# Fitting a nanobody to leucine-rich repeat-containing protein 7

This site on leucine-rich repeat-containing protein 7 mixes nonpolar side chains with serine-bearing loops and accessible backbone. A binder has to cover the greasy parts without stranding polar groups that would otherwise bond to water. All structures and binding effects here are computed estimates that only experiment could confirm.

Target sequence: MTTKRKIIGRLVPCRCFRAEEEVISVLDYSHCSLQHVPKEVYSFERSLEELYLDANQIDELPKPLFGCQALRKLSVPDNDLSSLPTTIASLVNLRELDISKNGKHSTCECRA

Starting nanobody: EVQLVESGGGLVQAGGSLRLSCVASGIYFYKGVYAWYRQPPGNERDWVATIFKKQTIYADSVKGRFTVSRDNAKNTLYLQMNSLEPEDTATYYCWDQSKNIWGQGTLVTVSS

In silico complex, binder last:
Amino acid sequence: MTTKRKIIGRLVPCRCFRAEEEVISVLDYSHCSLQHVPKEVYSFERSLEELYLDANQIDELPKPLFGCQALRKLSVPDNDLSSLPTTIASLVNLRELDISKNGKHSTCECRA
Amino acid sequence: EVQLVESGGGLVQAGGSLRLSCVASGIYFYKGVYAWYRQPPGNERDWVATIFKKQTIYADSVKGRFTVSRDNAKNTLYLQMNSLEPEDTATYYCWDQSKNIWGQGTLVTVSS
């Protein structure tokens, strides 16, 4: 399988198109009320280049995610992450990382 | 009127060192998610490092050569760059991920 194509999960329902003998390089689970990174992500560990998990309720990035060595963009803004695993460095191709709006210490401070 | 201002860029020989600064005004650094990115000439910007709470994580290409530090009293983020290579030539940007605010950038040129 050498064909690459972009597959974007629809906002409703929140799921991605599974490869039918195709290489999947982009997965978008934004606004899916997820509490965990979907396990199907790991089925594409050899081909996944971009993962969007914007605006969910994810509180950790699990170890299998860091087996996705082709990953160059990881977007997890507006979630419940409290820390990042040191294994994130194993993503040798990672060029973009967005984890904004995750730290509880970074919530809005009321100032005049 | 949140602003980020990078400085410390310049011309340096391969194998040399340079320290970049990013000074914030209008907010306190210790309450956000911050990152260094770089944009090589004619290329897309690349992630360099992220500061999340007390953790600092680095892109594989700079791990062991670059170090980020923070001086909360001066509201300043630093990027210490050692063992510079010509491939490190780029405009370096400081980014407040929580507020989506970028600095104007500072150019680093590494000559062979």

Numbering runs sequentially along each chain rather than following an antibody scheme. In the starting model, the binder's framework lies along a target strand: Y37 and W47 hydrogen-bond to the backbone of target L97 and R95, respectively, and D46 forms a salt bridge with target R95. The CDR loops reach the neighboring surface. Each candidate is built on and compared with the working design, the best so far, and every change is in the binder.

## Candidate 1: Q55M

Q55, in CDR2, packs against target S83 and L84 and hydrogen-bonds to the L84 backbone. Methionine here is predicted to impair binding, and no reliable pose emerges. A thioether cannot replace the amide's hydrogen bond, which the starting design may depend on.

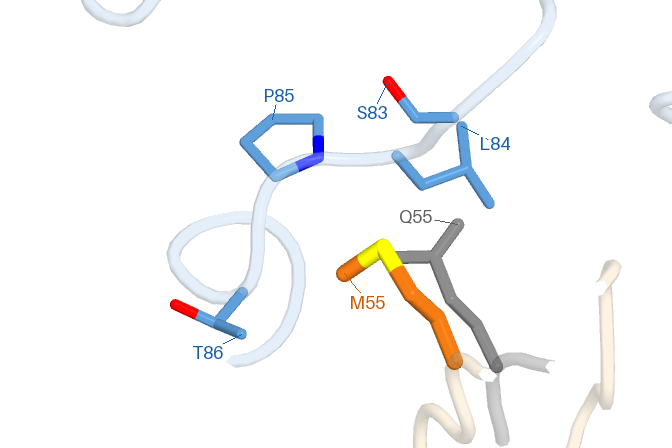
Q55M near target S83, L84, P85 and T86, with the old side chain in gray, the new one in orange and target residues in blue. These views use one predicted model apiece and draw its polar contacts as dashes; the discussion ignores those that don't recur across predictions.

## Candidate 2: Q97G

In CDR3, Q97 hydrogen-bonds to the backbone of target L97, I99 and S100 and rests against S100. Removing its side chain is predicted to destabilize the complex. The binder's placement becomes uncertain, plausibly because nothing in this candidate compensates for those bonds.

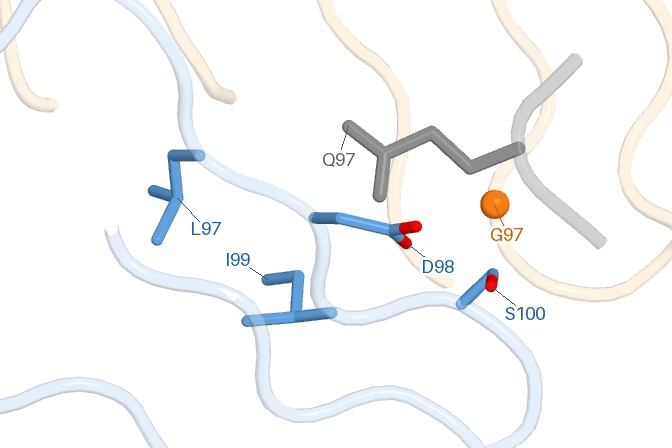
Q97G beside target L97, D98, I99 and S100.

## Candidate 3: K31A

K31, in CDR1, has no steady contact with the target. Shortening it to alanine is predicted to be deleterious. The pose is poorly defined, and the contacts do not explain why.

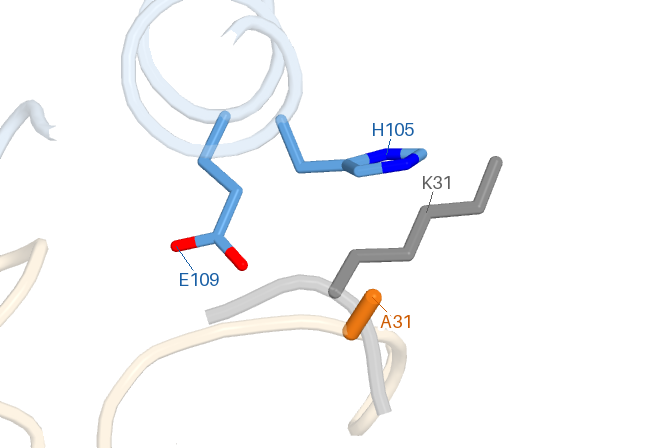
K31A with target H105 and E109.

## Candidate 4: K31L, G32N, K53M and Q97S

K31 and G32 make no lasting target contacts, K53 in CDR2 lies against target S82, G103 and H105, and Q97 bonds to the target backbone. The combination is predicted to impair binding severely and yields no dependable pose. Losing the glutamine's bonds could contribute, but the effects cannot be separated.

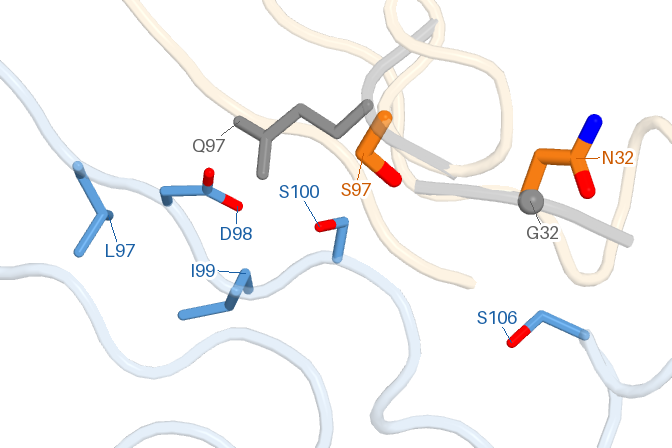
Q97S and G32N, laid onto the working design's pose, near target L97 to S100 and S106.

## Candidate 5: G32S

This change adds a small polar side chain at CDR1's G32, which has no regular partner on the target. It is predicted to be deleterious, leaving the binding mode unresolved. Contacts offer no explanation, though the loop may need glycine's backbone freedom.

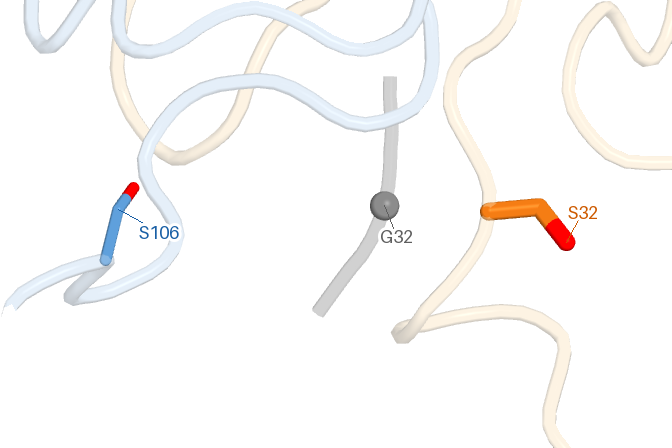
G32S near target S106.

## Candidate 6: Q97S

Serine now replaces Q97 alone, putting a hydroxyl in place of the amide that bonds to target L97, I99 and S100. The change is predicted to impair binding. No clear pose results, and serine is probably too short to span the same backbone groups.

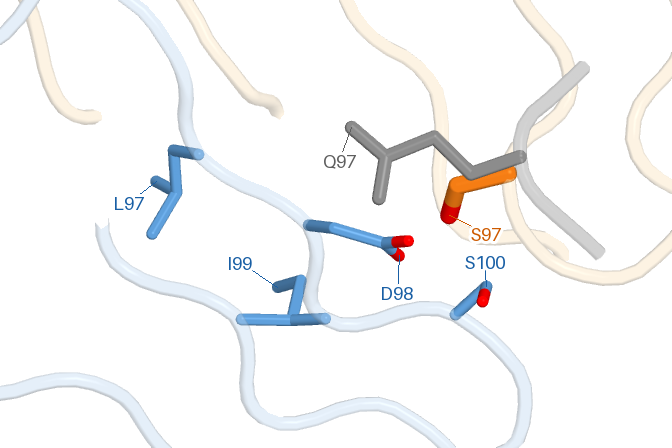
Q97S beside target L97, D98, I99 and S100.

## Candidate 7: Q55I

Branched, nonpolar isoleucine replaces the glutamine that touches target S83 and bonds to the L84 backbone. This is predicted to destabilize the complex. The pose is uncertain, as it was with methionine, again suggesting that the starting design benefits from that hydrogen bond.

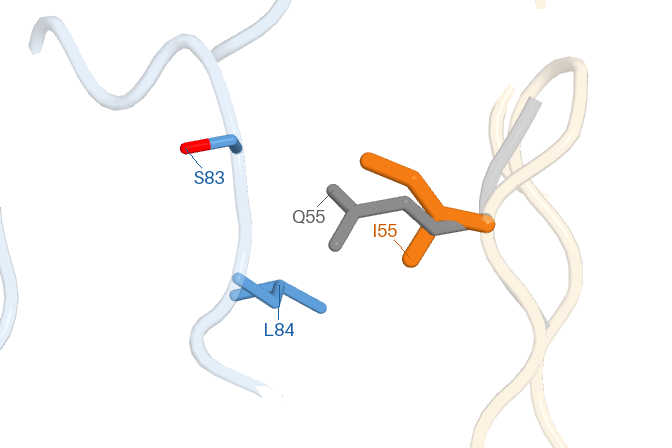
Q55I, laid onto the working design's pose, beside target S83 and L84.

## Candidate 8: Q97Y

Tyrosine puts a large ring where Q97 meets the backbone of target L97, I99 and S100. It is predicted to be deleterious, and the binder finds no convincing placement. A rigid ring with a distant hydroxyl is unlikely to reproduce the amide's bonding geometry.

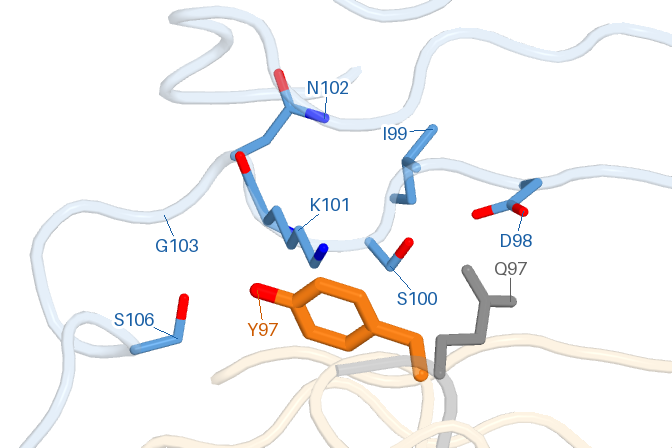
Q97Y, laid onto the working design's pose, near target D98 to G103 and S106.

## Candidate 9: F52L, K53R and Q97G

F52, in CDR2, covers target L81 to L84, I99, N102 and G103. K53 touches target S82, G103 and H105, while Q97 bonds to the strand and adjoining loop. Changing all three is predicted to impair binding, with no trustworthy pose. Q97G was unfavorable alone, so the other changes evidently fail to rescue it. The starting nanobody remains the working design.

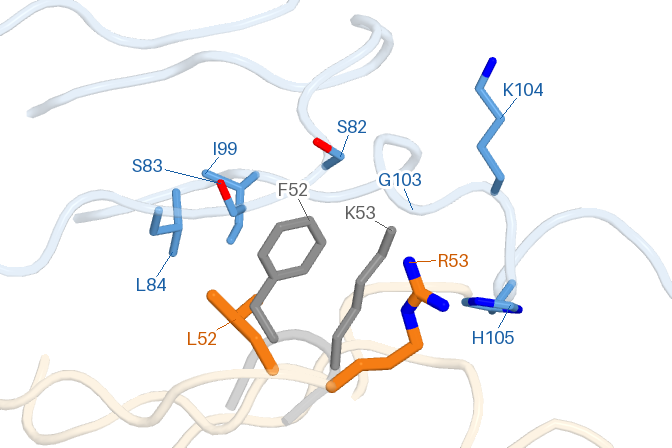
F52L and K53R, laid onto the working design's pose, near target S82 to L84, I99 and G103 to H105.

## Candidate 10: I57V, Q97G and S98D

I57, in CDR2, packs against target L84 and I88. Q97 makes its backbone bonds, and its CDR3 neighbor S98 only grazes target S100 and K101. Together the changes are predicted to improve binding greatly, and all three enter the working design.

V57 keeps isoleucine's partners and G97 merely brushes target S100, but the binder's new D98 packs against target K101 and hydrogen-bonds to its backbone. Binder V33 gains contact with target S100 and binder W95 with target D98, while K53 loosens from target S82. CDR3 seems to have traded one backbone anchor for another, perhaps helped by glycine's flexibility and aspartate's attraction to the lysine. Since Q97G was unfavorable alone, the gain depends on its companions, though neither is isolated.

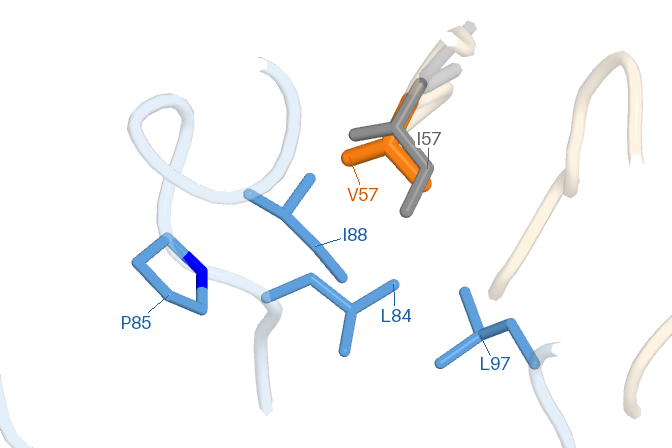
I57V among target L84, P85, I88 and L97.

## Candidate 11: F52L

Leucine replaces the ring spanning target L81 to L84, I99 and N102. This is predicted to be strongly deleterious. L52 retains only target S82, S83 and I99, and binder Y37 loses its packing on target E96. Hydrophobicity alone seems insufficient where a broad, flat ring can bridge two loops.

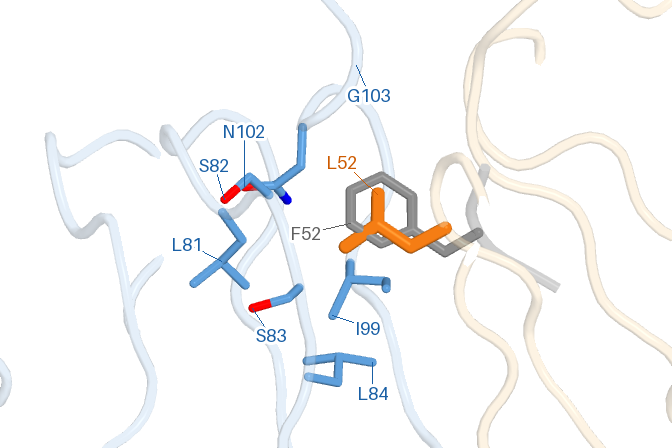
F52L among target L81 to L84, I99, N102 and G103.

## Candidate 12: K53G, Q55M and V57I

K53 now lightly touches target S82 and G103, Q55 packs against target S83 and bonds to L84, and V57 sits on target L84 and I88. The trio is predicted to destabilize the complex substantially.

G53 has no steady contact, M55 skims target L84 and T86, and I57 keeps valine's partners. Binder Y37 again loses its packing on target E96. CDR2's hold probably weakens overall, but no one change can be blamed.

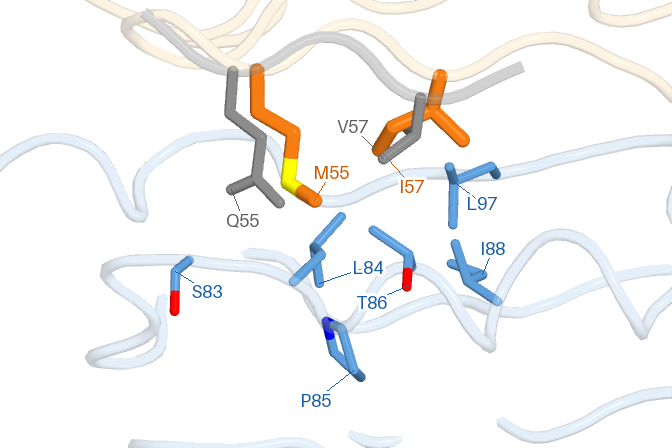
V57I and Q55M near target S83 to T86, I88 and L97.

## Candidate 13: V33S

V33, in CDR1, presses against target I99 and S100. Serine is predicted to be beneficial and is carried forward.

S33 keeps the contact with target I99 and gives up S100, while binder W47 gains packing on target E96 and K53 returns to target S82. The smaller, unbranched side chain may let the surrounding surfaces settle closer together.

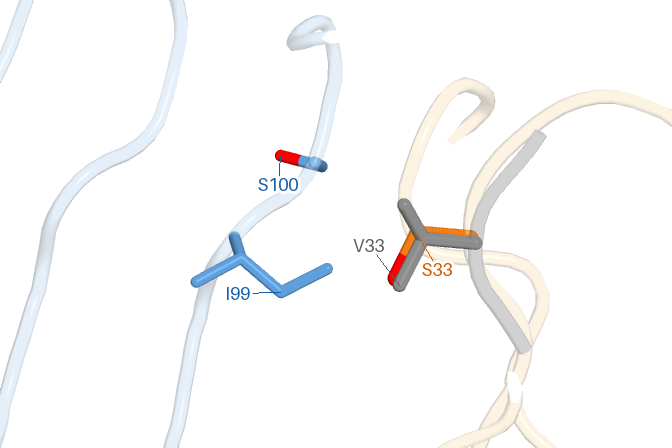
V33S beside target I99 and S100.

## Candidate 14: Q55M

Methionine is tried on the updated working design, where Q55 still touches target S83 and bonds to the L84 backbone. This time it is predicted to be neutral, and the working design keeps glutamine. M55 makes only glancing contact with target L84. The hydrogen bond appears more dispensable than at the start, perhaps because the remodeled interface holds the pose without it.

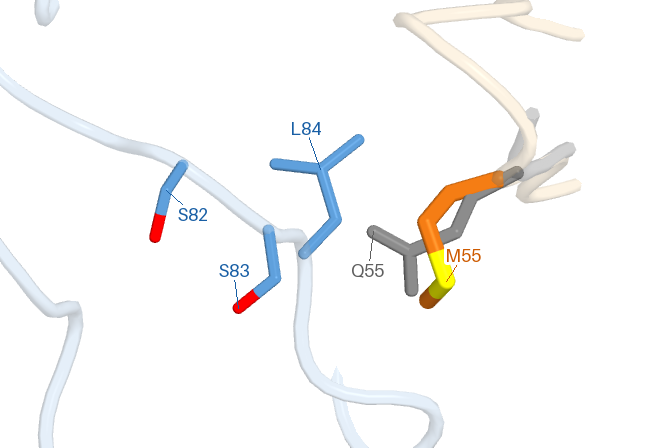
Q55M beside target S82, S83 and L84.

## Candidate 15: F52L, K53R and K54D

F52 bridges target L81 to L84, I99 and N102, K53 rests on target S82, and K54 has no stable target contact. The set is predicted to impair binding sharply.

R53 hydrogen-bonds to the backbone of target L81, S82, N102 and G103, and D54 stays unengaged. L52 again reaches only target S82, S83 and I99. Given the result for F52L alone, the lost ring is the likeliest cause, and arginine's new bonds do not make up the deficit.

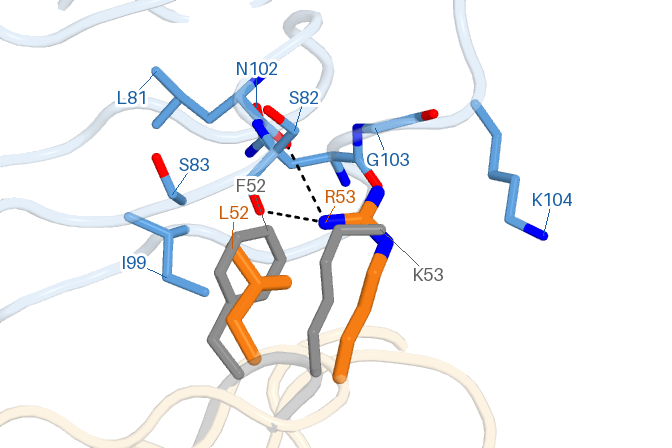
F52L and K53R near target L81 to S83, I99 and N102 to K104.

## Candidate 16: Y28I, F52Y, K53R and Q55M

Y28, in CDR1, has no steady target contact. F52 spans the two target loops, K53 touches target S82, and Q55 meets target S83 and bonds to L84. These changes are predicted to stabilize the complex, and all four join the working design.

Y52 packs against target S82, L84, I99, N102 and G103 and hydrogen-bonds to the backbone of L81 and G103. R53 stays on target S82, M55 lies against target S83 and L84, and I28 remains unengaged. Binder K31 also gains target G103, and W47 gains target I88. Tyrosine is an appealing explanation, since it keeps the ring while adding a hydroxyl for backbone bonding, but its contribution is not isolated.

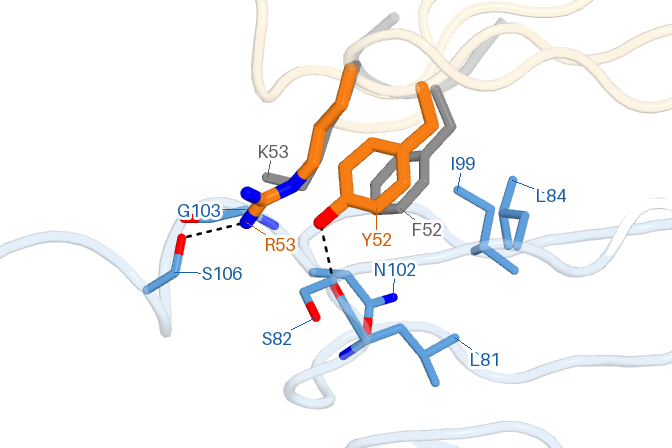
F52Y and K53R among target L81, S82, L84, I99, N102, G103 and S106.

## Candidate 17: S33G, Y52W and R53G

S33 touches target I99, Y52 bonds to the backbone of target L81 and G103, and R53 leans on target S82. Replacing them is predicted to be highly deleterious, and no reliable pose remains. Tryptophan is bulkier and lacks the hydroxyl, while the glycines remove contacts and may loosen their loops. Any of these could contribute.

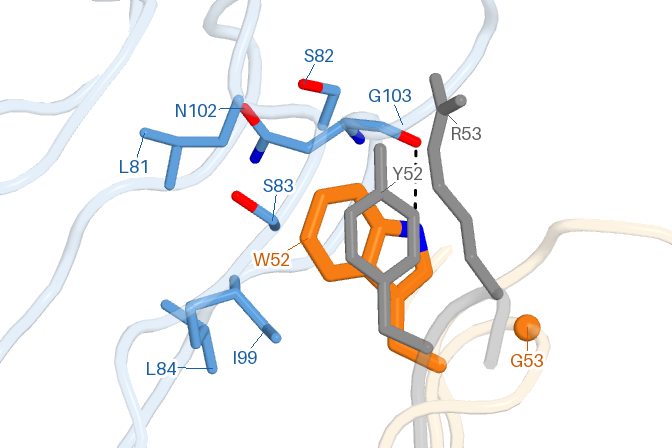
Y52W and R53G near target L81 to L84, I99, N102 and G103.

## Candidate 18: S33D, T50I, Y52N and G97P

S33 and CDR2's T50 both pack against target I99, Y52 links the target loops, and G97 just reaches target S100. This combination is predicted to destabilize the complex markedly. The pose is unresolved, so the causes are conjectural: a charge beside target I99, crowding at position 50, loss of the ring, or a stiffened CDR3.

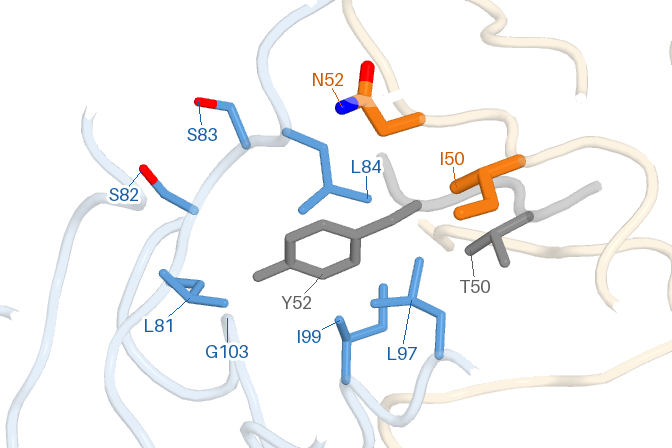
Y52N and T50I near target L81 to L84, L97, I99 and G103.

## Candidate 19: K31Q, S33V and R53H

K31, S33 and R53 touch target G103, I99 and S82, respectively. The changes are predicted to impair binding greatly and leave the binder's position uncertain. S33V reverses an earlier gain and two long basic side chains are lost, but their shares are unknown.

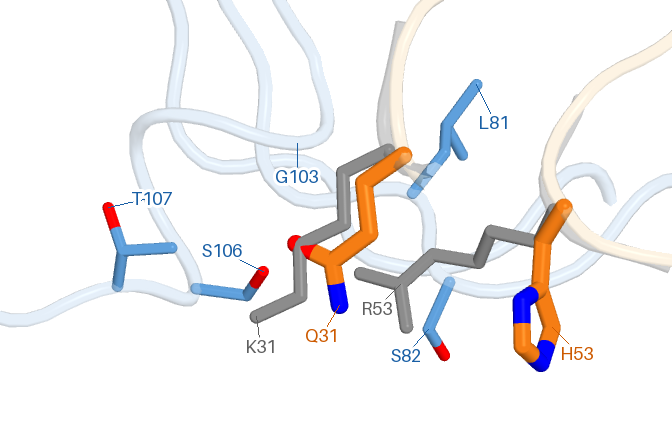
R53H and K31Q, laid onto the working design's pose, near target L81, S82, G103, S106 and T107.

## The resulting design

Candidate 16 is the best overall, carrying Y28I, V33S, F52Y, K53R, Q55M, I57V, Q97G and S98D. It is predicted to bind far better than the starting nanobody, with a confidently modelled interface.

Final sequence: EVQLVESGGGLVQAGGSLRLSCVASGIIFYKGSYAWYRQPPGNERDWVATIYRKMTVYADSVKGRFTVSRDNAKNTLYLQMNSLEPEDTATYYCWDGDKNIWGQGTLVTVSS

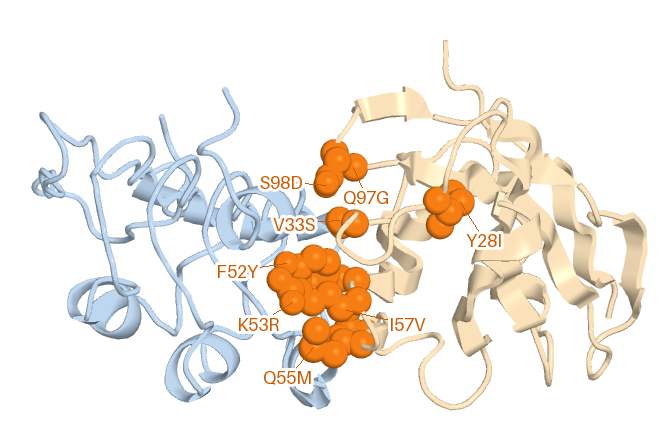
The whole final complex, with the target pale blue, the binder pale orange and side chains that differ from the start as orange spheres.

## What this target wants from a binder

The predictions favor a framework that grips the target strand. Binder Y37 and W47 bond to its backbone, W47 also covers target I88, L94 and L97, and acidic E44 and D46 pair with target R95. These positions were never varied, so their importance is inferred from contacts.

Among the loops, the clearest predicted preference is for an aromatic ring at binder position 52, with tyrosine able to bond to the backbone of target L81 and G103. Serine is favored over valine at position 33, beside target I99. Nonpolar M55 and V57 suit the patch around target L84 and I88, although methionine is tolerated only in later designs. In CDR3, the predictions favor G97 accompanied by D98, which bonds to the backbone of target K101, in a design that also carries V57. Every working design retains K31, G32 and a long basic residue at position 53.

The predictions argue against leucine at position 52, and against removing the glutamine bonds at positions 55 or 97 without support elsewhere in the interface.